Scientist: The target is the TetR/AcrR family transcriptional regulator C-terminal domain-containing protein from Negativicutes.
Target sequence: MITRQTTKEILAASIMELAKRKSVDKITVKEIAGNCNLTSPTFYHHFQDKYQLLAWIYNRKLEALFTSASGIVSWHQMLMAVCSPLQDNRAFYSNVLKNTAGQTSFRYRTNDYAIALLVKCLQECNGGKKLPADILFFLRFYMRACSETINDWFLEGEKISLEELTALLDAAMPEPLEPYLKPQPGLAAGNLQNGF
Starting binder, a nanobody numbered straight along its chain: EVQLVESGGGLVQPGGSLRLSCAASGRNVDLYDMGWFRQAPGKGRELVASIFFSGDRTYYPDSVEGRFTISRDNAKRMVYLQMNSLRAEDTAVYYCAAEDILSYSDEYDYWGQGTQVTVSS

Co-folded model of the target and the binder:
Amino acid sequence: MITRQTTKEILAASIMELAKRKSVDKITVKEIAGNCNLTSPTFYHHFQDKYQLLAWIYNRKLEALFTSASGIVSWHQMLMAVCSPLQDNRAFYSNVLKNTAGQTSFRYRTNDYAIALLVKCLQECNGGKKLPADILFFLRFYMRACSETINDWFLEGEKISLEELTALLDAAMPEPLEPYLKPQPGLAAGNLQNGF
Amino acid sequence: EVQLVESGGGLVQPGGSLRLSCAASGRNVDLYDMGWFRQAPGKGRELVASIFFSGDRTYYPDSVEGRFTISRDNAKRMVYLQMNSLRAEDTAVYYCAAEDILSYSDEYDYWGQGTQVTVSS
Repeated sequence: MITRQTTKEILAASIMELAKRKSVDKITVKEIAGNCNLTSPTFYHHFQDKYQLLAWIYNRKLEALFTSASGIVSWHQMLMAVCSPLQDNRAFYSNVLKNTAGQTSFRYRTNDYAIALLVKCLQECNGGKKLPADILFFLRFYMRACSETINDWFLEGEKISLEELTALLDAAMPEPLEPYLKPQPGLAAGNLQNGF
Repeated sequence: EVQLVESGGGLVQPGGSLRLSCAASGRNVDLYDMGWFRQAPGKGRELVASIFFSGDRTYYPDSVEGRFTISRDNAKRMVYLQMNSLRAEDTAVYYCAAEDILSYSDEYDYWGQGTQVTVSS
């Protein structure tokens, strides 16, 4: 079925096109809106600024992976799926990673969003109970380390394969996270039972 | 630091409608779950609506379900509570609250100052 593009999707396509020619820190909201025959007020109806748009482009792909109807994903496969958007559009993501920083940092915004999604997913699988404080600490630690390692690998030219990278990241998992991210056979049904 | 400022309270007749607004500011406020609480005279605070940071899940207790709707607009950093079919027992101070998903606490971390809603003839 062909689904009509939303305004958010049209704005996303516009900034991705402009980013082929220009560092994202130099692209203006007026240019983003104008490039797709929209106005700056229309942009601001959907996004607070262009950095929220940049994060949205990646975060919506991540949401789809966590809520996919295919349902059965190991943690290793999830790491591969987190990395694949970067490889599908290297020029764009290289531009974004290099040219955002501080409060505008793409890395910071997308990593915190990914952690929040994972925390909510794990809590829903456990009847809505909050994660133990030490598990939350290890999860934040591990997710930030994975994110920075992936970003470095990507920006340094992908010197090892994606499969090798994700296998190494999986092997680096803190042991206390294993029951949450790699549950043993026979645990309750759900996406997390299958390794995520 | 997160700051929350409510508005939109007032006097309304039974059966009427009112829309509360909460302006949220601060670092990473887009990643906070948001809620509306109320406190009637002589009672504790009670949750009347909550919404996930993503905006895709909402919760309402039975006392307001079907009458109240929470929504959020992350572009404007606003959270809204649409209150319809208001009753005298809805009279209370209404508070906007925010919970950091990555917090080690079970409680909402930030609260506004409250806005009065009075339902009477």
Every structure and every effect on binding discussed here is a computed estimate from models, and no experiment has tested any of it. The first mutant combines two substitutions in the binder, Arg27 to Phe and Phe53 to Trp. How does it fare?

Colleague: It underperforms the starting design in silico, so the start remains the best design so far. Both residues sit in the binder's antigen-binding loops, Arg27 in CDR1 and Phe53 in CDR2. Before the change, Arg27 has only a marginal contact with the target's Gln103, while Phe53 lies against the target's Tyr113, Ala116, Leu117 and Lys120. The model can't place the mutant reliably, so there are no new contacts to compare. Trp may be too bulky for the space Phe53 fills, but with two substitutions made together the blame can't be assigned.

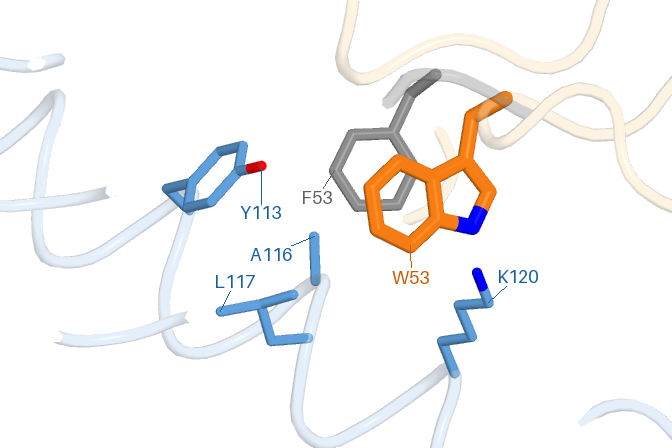
Binder Phe53 to Trp, with the old side chain in gray, the new one in orange and target residues Tyr113, Ala116, Leu117 and Lys120 in blue. Throughout, dashed lines are the polar contacts of just the one model drawn; the text follows the consensus of the predictions, so the two can differ.

Scientist: Next is a single substitution one position earlier in CDR2, Phe52 to Trp.

Colleague: The calculation favors this one by a large margin, and Trp52 is carried forward. The partner doesn't change: Phe52 rests on the target's Lys120, and so does Trp52. A plausible reason is that the larger aromatic ring system offers more surface to the lysine's long chain and positive charge.

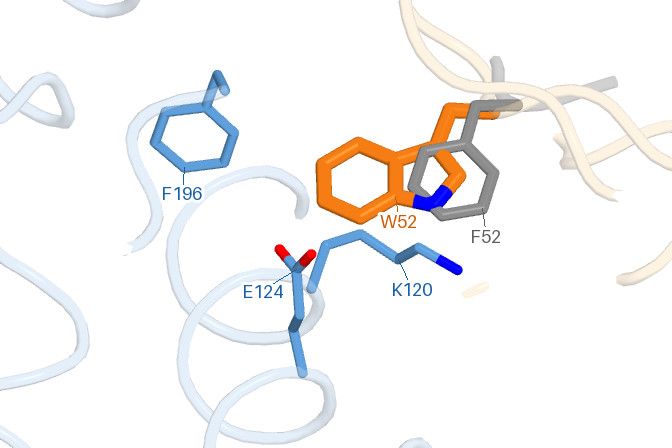
Binder Phe52 to Trp, shown with target residues Lys120, Glu124 and Phe196.

Scientist: Now three together: Asp33 to Asn in CDR1, Trp52 to Tyr in CDR2 and Tyr104 to Asn in CDR3.

Colleague: The modelled interaction gets weaker, and the best design so far stands. Asp33 forms a salt bridge with the target's Lys120; Asn33, which has no charge, makes no lasting contact. Tyr52 still lies on Lys120. Tyr104 covers the target's Ala133, Leu136 and Phe137, whereas Asn104 keeps only Ala133. The binder's Asp56 picks up a salt bridge with Lys120, which evidently doesn't make up for the rest. Losing a charge pair and nonpolar contact probably both hurt, though the mutant can't separate them.

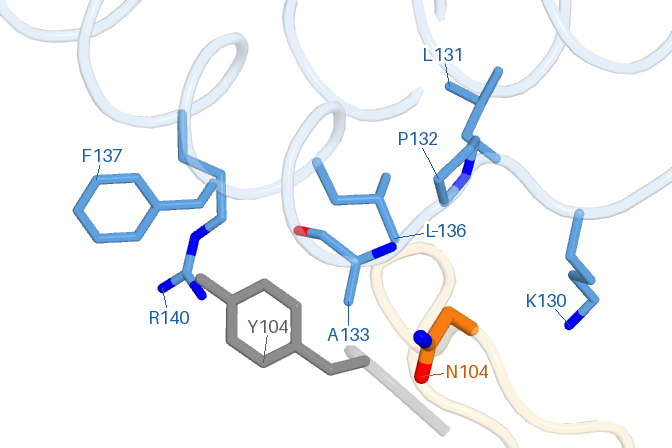
Binder Tyr104 to Asn, shown with target residues Lys130, Leu131, Pro132, Ala133, Leu136, Phe137 and Arg140.

Scientist: What about Phe53 to Tyr and Arg57 to Asp in CDR2, along with Leu102 to Ser in CDR3?

Colleague: It is strongly disfavored by the calculation, so nothing is carried forward. The model finds no dependable placement for this mutant, which leaves only the old contacts to reason from. Arg57 pairs with the target's Glu124, and Asp57 would put a negative charge where a positive one belongs. Leu102 sits against the target's Asp112 and Ile115, and its backbone hydrogen-bonds to Arg140; Ser102 would offer far less nonpolar surface. The charge reversal is a likely contributor, but the three substitutions can't be told apart.

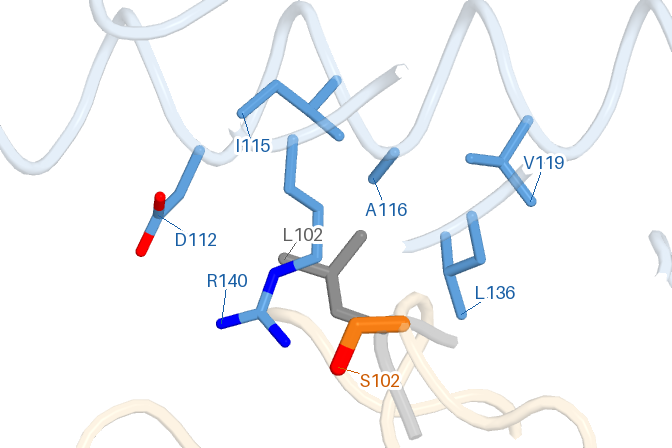
Binder Leu102 to Ser, laid onto the earlier design's pose, with target residues Asp112, Ile115, Ala116, Val119, Leu136 and Arg140.

Scientist: The next mutant pairs Leu31 to Gln in CDR1 with Ser105 to Glu in CDR3.

Colleague: It underperforms in silico, and the best design so far is unchanged. Leu31 lies snugly on the target's Asp112 and Tyr113, while Gln31 makes only loose contact with those two and Arg109. Ser105 loses its backbone hydrogen bond to the target's Lys130, and Glu105 merely grazes that lysine. The binder's Asp30 also gives up its hydrogen bond to the target's Gln52. Polar Gln is probably a poorer partner than Leu for the face of Tyr113, but Glu105 may share the blame.

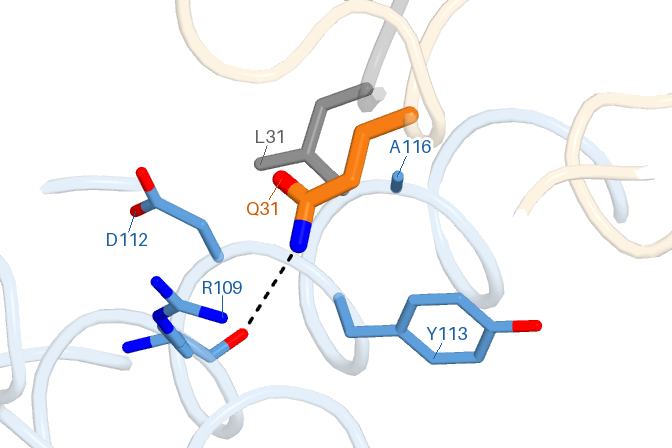
Binder Leu31 to Gln, shown with target residues Arg109, Asp112, Tyr113 and Ala116.

Scientist: Then Ser54 to Asn in CDR2 together with Ile101 to Val in CDR3.

Colleague: The modelled interaction gets plainly stronger, and both substitutions join the best design so far. Ser54 is at the edge of the target's Glu63 and Tyr113; Asn54 settles properly against Tyr113. Val101 keeps all of Ile101's neighbors on the target: Ala116, Val119 and Lys120. The longer Asn side chain may simply reach Tyr113 better, although the pair is tested only as a pair.

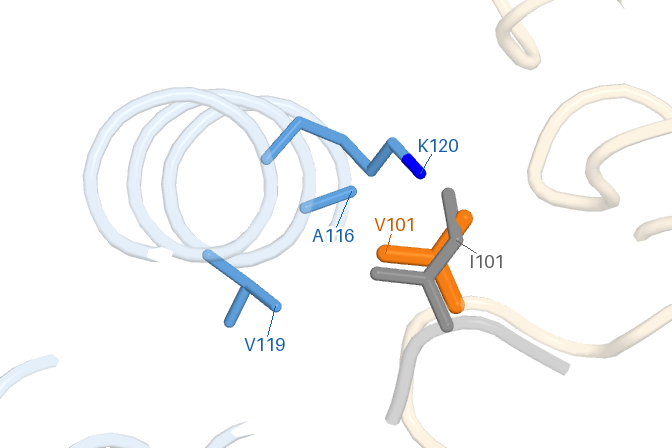
Binder Ile101 to Val, shown with target residues Ala116, Val119 and Lys120.

Scientist: Leu31 to Val and Trp52 to Asp come next.

Colleague: This mutant comes out far weaker in the predictions, so Leu31 and Trp52 stay. Val31 looks comfortable, holding the target's Asp112 and Tyr113 and adding Ala116. Trp52 covers the target's Lys120, Cys121 and Glu124; Asp52 replaces that cover with a salt bridge to Lys120, but sits close to Glu124, which is also negative. The binder's Asp33 loses its own salt bridge with Lys120. New hydrogen bonds from the binder's Arg27, Asn28 and Asn54 don't rescue the mutant. The likeliest reason is that one small charged group can't replace a broad aromatic surface here.

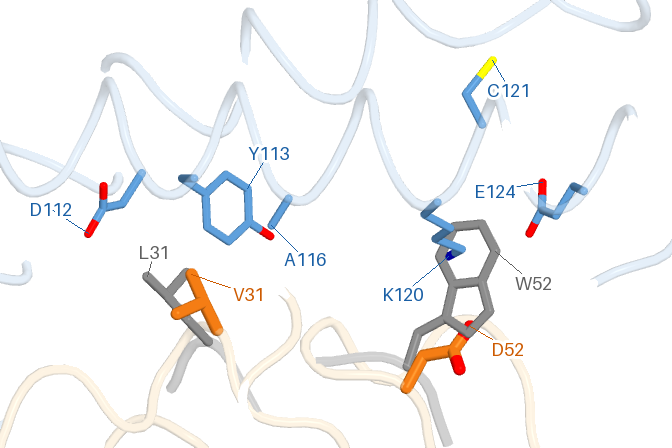
Binder Leu31 to Val and Trp52 to Asp, shown with target residues Asp112, Tyr113, Ala116, Lys120, Cys121 and Glu124.

Scientist: And Trp52 to Arg, Asn54 to Arg and Ser103 to Val, all at once?

Colleague: Again the calculation disfavors it heavily, and none of the three is kept. The mutant has no trustworthy modelled pose. In the best design so far, Trp52 covers Lys120, Cys121 and Glu124 of the target, Asn54 touches Tyr113, and Ser103 in CDR3 has slight contact with Lys130 and Leu136. Arg52 would bring positive charge towards the positive Lys120, a probable source of repulsion, but the individual effects remain unresolved.

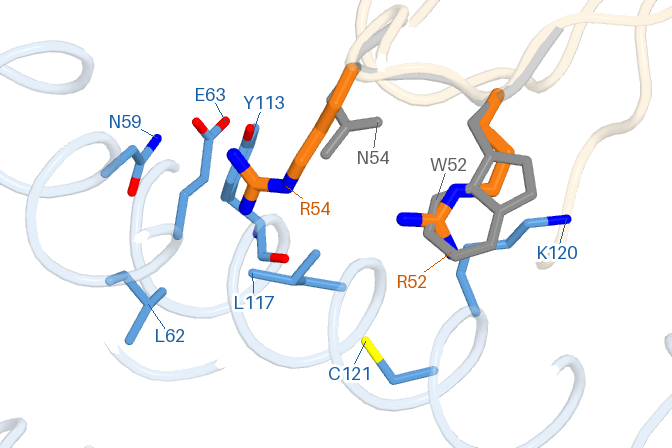
Binder Trp52 to Arg and Asn54 to Arg, laid onto the earlier design's pose, with target residues Asn59, Leu62, Glu63, Tyr113, Leu117, Lys120 and Cys121.

Scientist: Here is Phe53 to Tyr on its own.

Colleague: The drop is large, so Phe53 remains. Because this is a single substitution, the effect belongs to it. Tyr53 keeps contact with the target's Tyr113, Ala116 and Lys120, but swaps its packing on Leu117 for a side-chain hydrogen bond to that residue's backbone. The binder's Asp33 and Val101 also lose some packing, on Lys120 and Val119. Tyr differs from Phe by one hydroxyl, so a polar group in a mostly nonpolar spot probably costs more than its hydrogen bond returns.

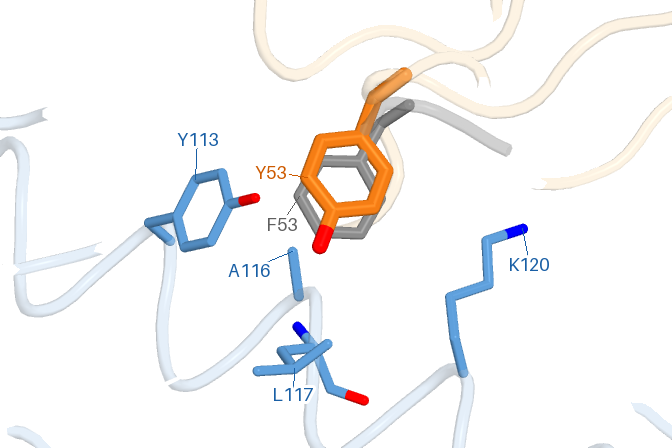
Binder Phe53 to Tyr, shown with target residues Tyr113, Ala116, Leu117 and Lys120.

Scientist: Consider Asp30 to His in CDR1, with Glu99 to Gln and Asp106 to Thr in CDR3.

Colleague: The prediction is essentially level, and the best design so far is retained. Asp30 loses its hydrogen bond to the target's Gln52, since His30 finds no stable partner. Glu99 has a salt bridge with the target's Lys130, while uncharged Gln99 has only faint contact. In return, Thr106 rests on Lys130, which Asp106 hardly reaches. That gain may offset the losses, but the contacts don't settle it.

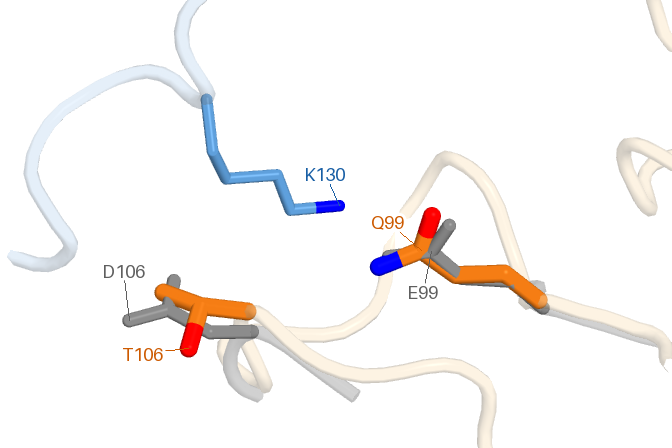
Binder Glu99 to Gln and Asp106 to Thr, shown with target residue Lys130.

Scientist: Leu102 to Trp, alone?

Colleague: It weakens the modelled interaction, and Leu102 stays. Leu102 nestles against the target's Asp112, Ile115 and Ala116, with its backbone hydrogen-bonded to Arg140. Trp102 keeps Ile115 and lies on Arg140, but loses Asp112, Ala116 and the backbone hydrogen bond. The larger side chain probably can't settle where Leu does.

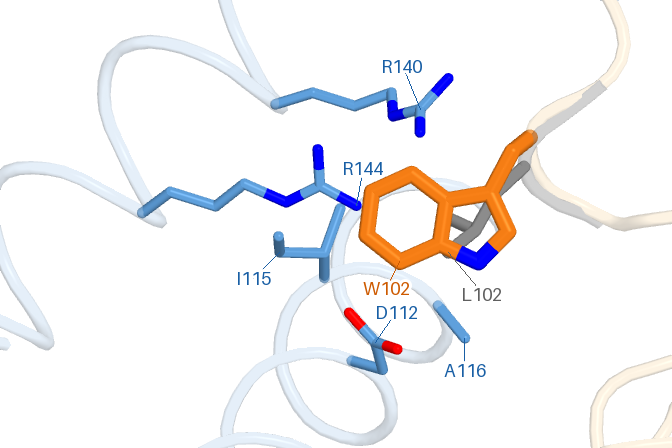
Binder Leu102 to Trp, shown with target residues Asp112, Ile115, Ala116, Arg140 and Arg144.

Scientist: Now Leu31 to Ile with Trp52 to Ile.

Colleague: This one underperforms too, leaving the best design so far in place. Ile31 touches the target's Tyr113 and Ala116 but gives up Asp112. Ile52 keeps Lys120 and loses Cys121 and Glu124. A hydrogen bond from the binder's Asn28 to Asp112 is new, yet not enough. The smaller, nonaromatic side chain at 52 is the likelier weakness, though the pairing leaves some doubt.

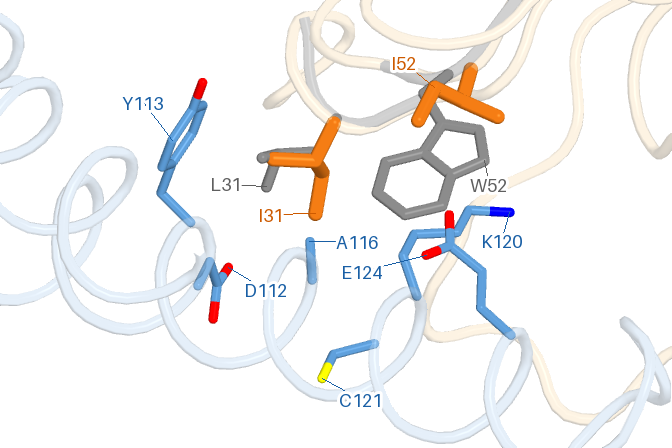
Binder Leu31 to Ile and Trp52 to Ile, shown with target residues Asp112, Tyr113, Ala116, Lys120, Cys121 and Glu124.

Scientist: Next, Leu31 to Val, Phe53 to Leu and Ser103 to Gly.

Colleague: The calculation favors this mutant, a plain gain, and all three substitutions are carried forward. Val31 keeps the target's Asp112 and Tyr113 and adds Ala116. Leu53 holds the same four residues as Phe53: Tyr113, Ala116, Leu117 and Lys120. Gly103 gains a backbone hydrogen bond to Lys130. The binder's Arg27 and Asn28 also form hydrogen bonds, to Tyr108 and Asp112. Small, nonpolar Val seems to suit its spot, but the gain belongs to the trio.

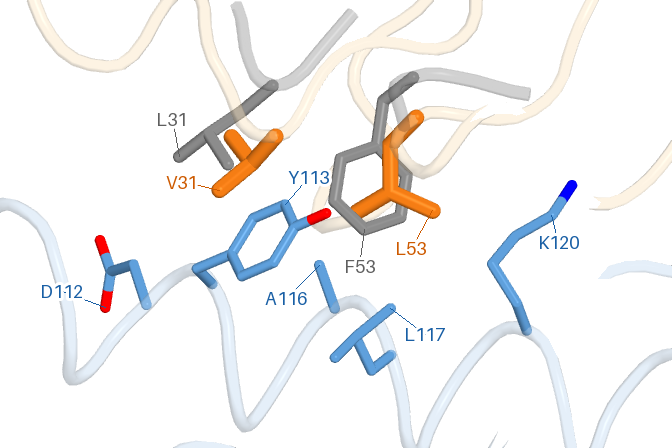
Binder Phe53 to Leu and Leu31 to Val, shown with target residues Asp112, Tyr113, Ala116, Leu117 and Lys120.

Scientist: What happens with Leu53 to Phe plus Glu99 to Asp?

Colleague: There is no real change in the prediction, so Leu53 and Glu99 stay. Phe53 meets the same four target residues as Leu53, and Asp99 preserves the salt bridge with Lys130. Small contacts shift nearby, with the binder's Asn54 losing Glu63 and Leu117. Like-for-like chemistry at both positions probably explains the tie.

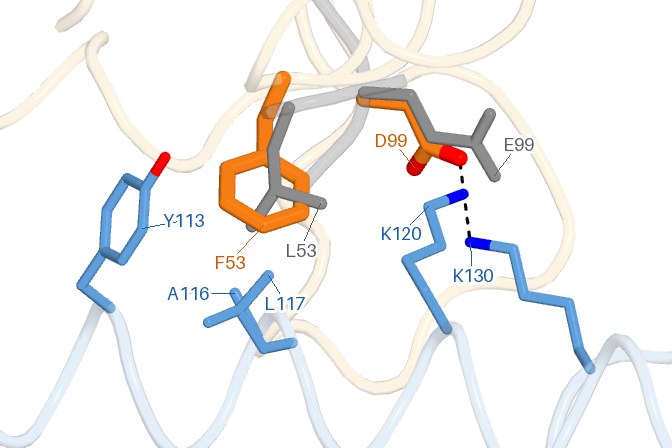
Binder Leu53 to Phe and Glu99 to Asp, shown with target residues Tyr113, Ala116, Leu117, Lys120 and Lys130.

Scientist: And Leu53 to Phe with Arg57 to Lys?

Colleague: This is another near tie, and the best design so far is not replaced. Phe53 again covers the same residues, and Lys57 keeps the salt bridge with the target's Glu124. The binder's Asp30 loses its hydrogen bond to Gln52, with little visible penalty. Retaining the positive charge at 57 is probably what matters there.

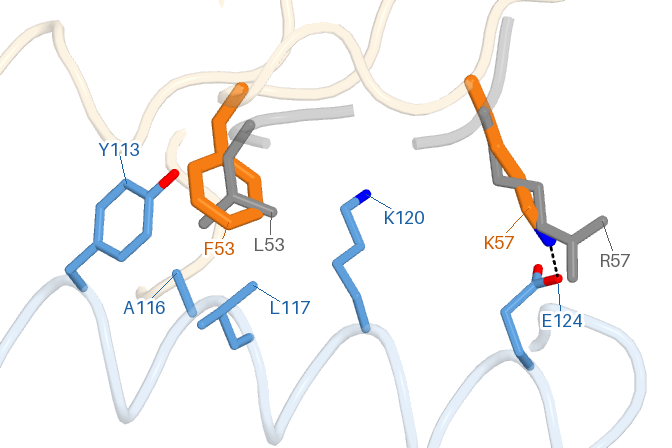
Binder Leu53 to Phe and Arg57 to Lys, shown with target residues Tyr113, Ala116, Leu117, Lys120 and Glu124.

Scientist: Which design finishes on top, and how far is it from the start?

Colleague: It is the mutant that brought in Val31, Leu53 and Gly103, on top of Trp52, Asn54 and Val101. It outperforms the start in silico by a wide margin, with a confidently modelled interface.
Final binder sequence: EVQLVESGGGLVQPGGSLRLSCAASGRNVDVYDMGWFRQAPGKGRELVASIWLNGDRTYYPDSVEGRFTISRDNAKRMVYLQMNSLRAEDTAVYYCAAEDVLGYSDEYDYWGQGTQVTVSS

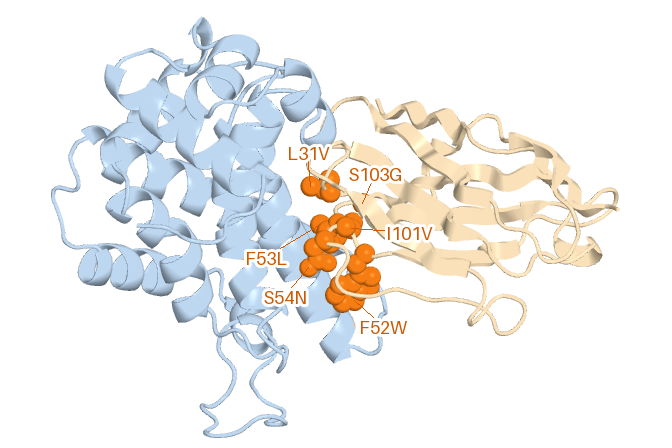
The whole final complex, with the target in pale blue, the binder in pale orange and the side chains that differ from the start as orange spheres.

Scientist: So what does this target want from a binder?

Colleague: The predictions favor a nonpolar center ringed by matched charges. At binder position 52, they favor Trp over Lys120; Phe is clearly weaker, and the mutants with Tyr, Ile, Asp or Arg there all lose ground. Position 53 wants a nonpolar side chain, Leu or Phe, against Tyr113, Ala116, Leu117 and Lys120. Tyr is costly there, and Trp fares poorly in its one combined test.

Position 102 favors Leu: Trp is worse alone, and Ser appears in a failing combination. Position 31 seems to suit a small or medium nonpolar residue such as Val or Leu, and position 101 accepts Val. Tyr104 appears useful over Ala133 and Leu136, but its replacement is tested only alongside others.

For charges, the predictions favor a positive residue at 57 facing Glu124, where Arg and Lys look equivalent. Acidic residues at 33 and 99 suit Lys120 and Lys130, though the evidence for 33 is confounded, and Gln at 99 is tolerated in one combination. What to avoid is polar groups in the nonpolar center, reversed charge at 57 and extra bulk at 102.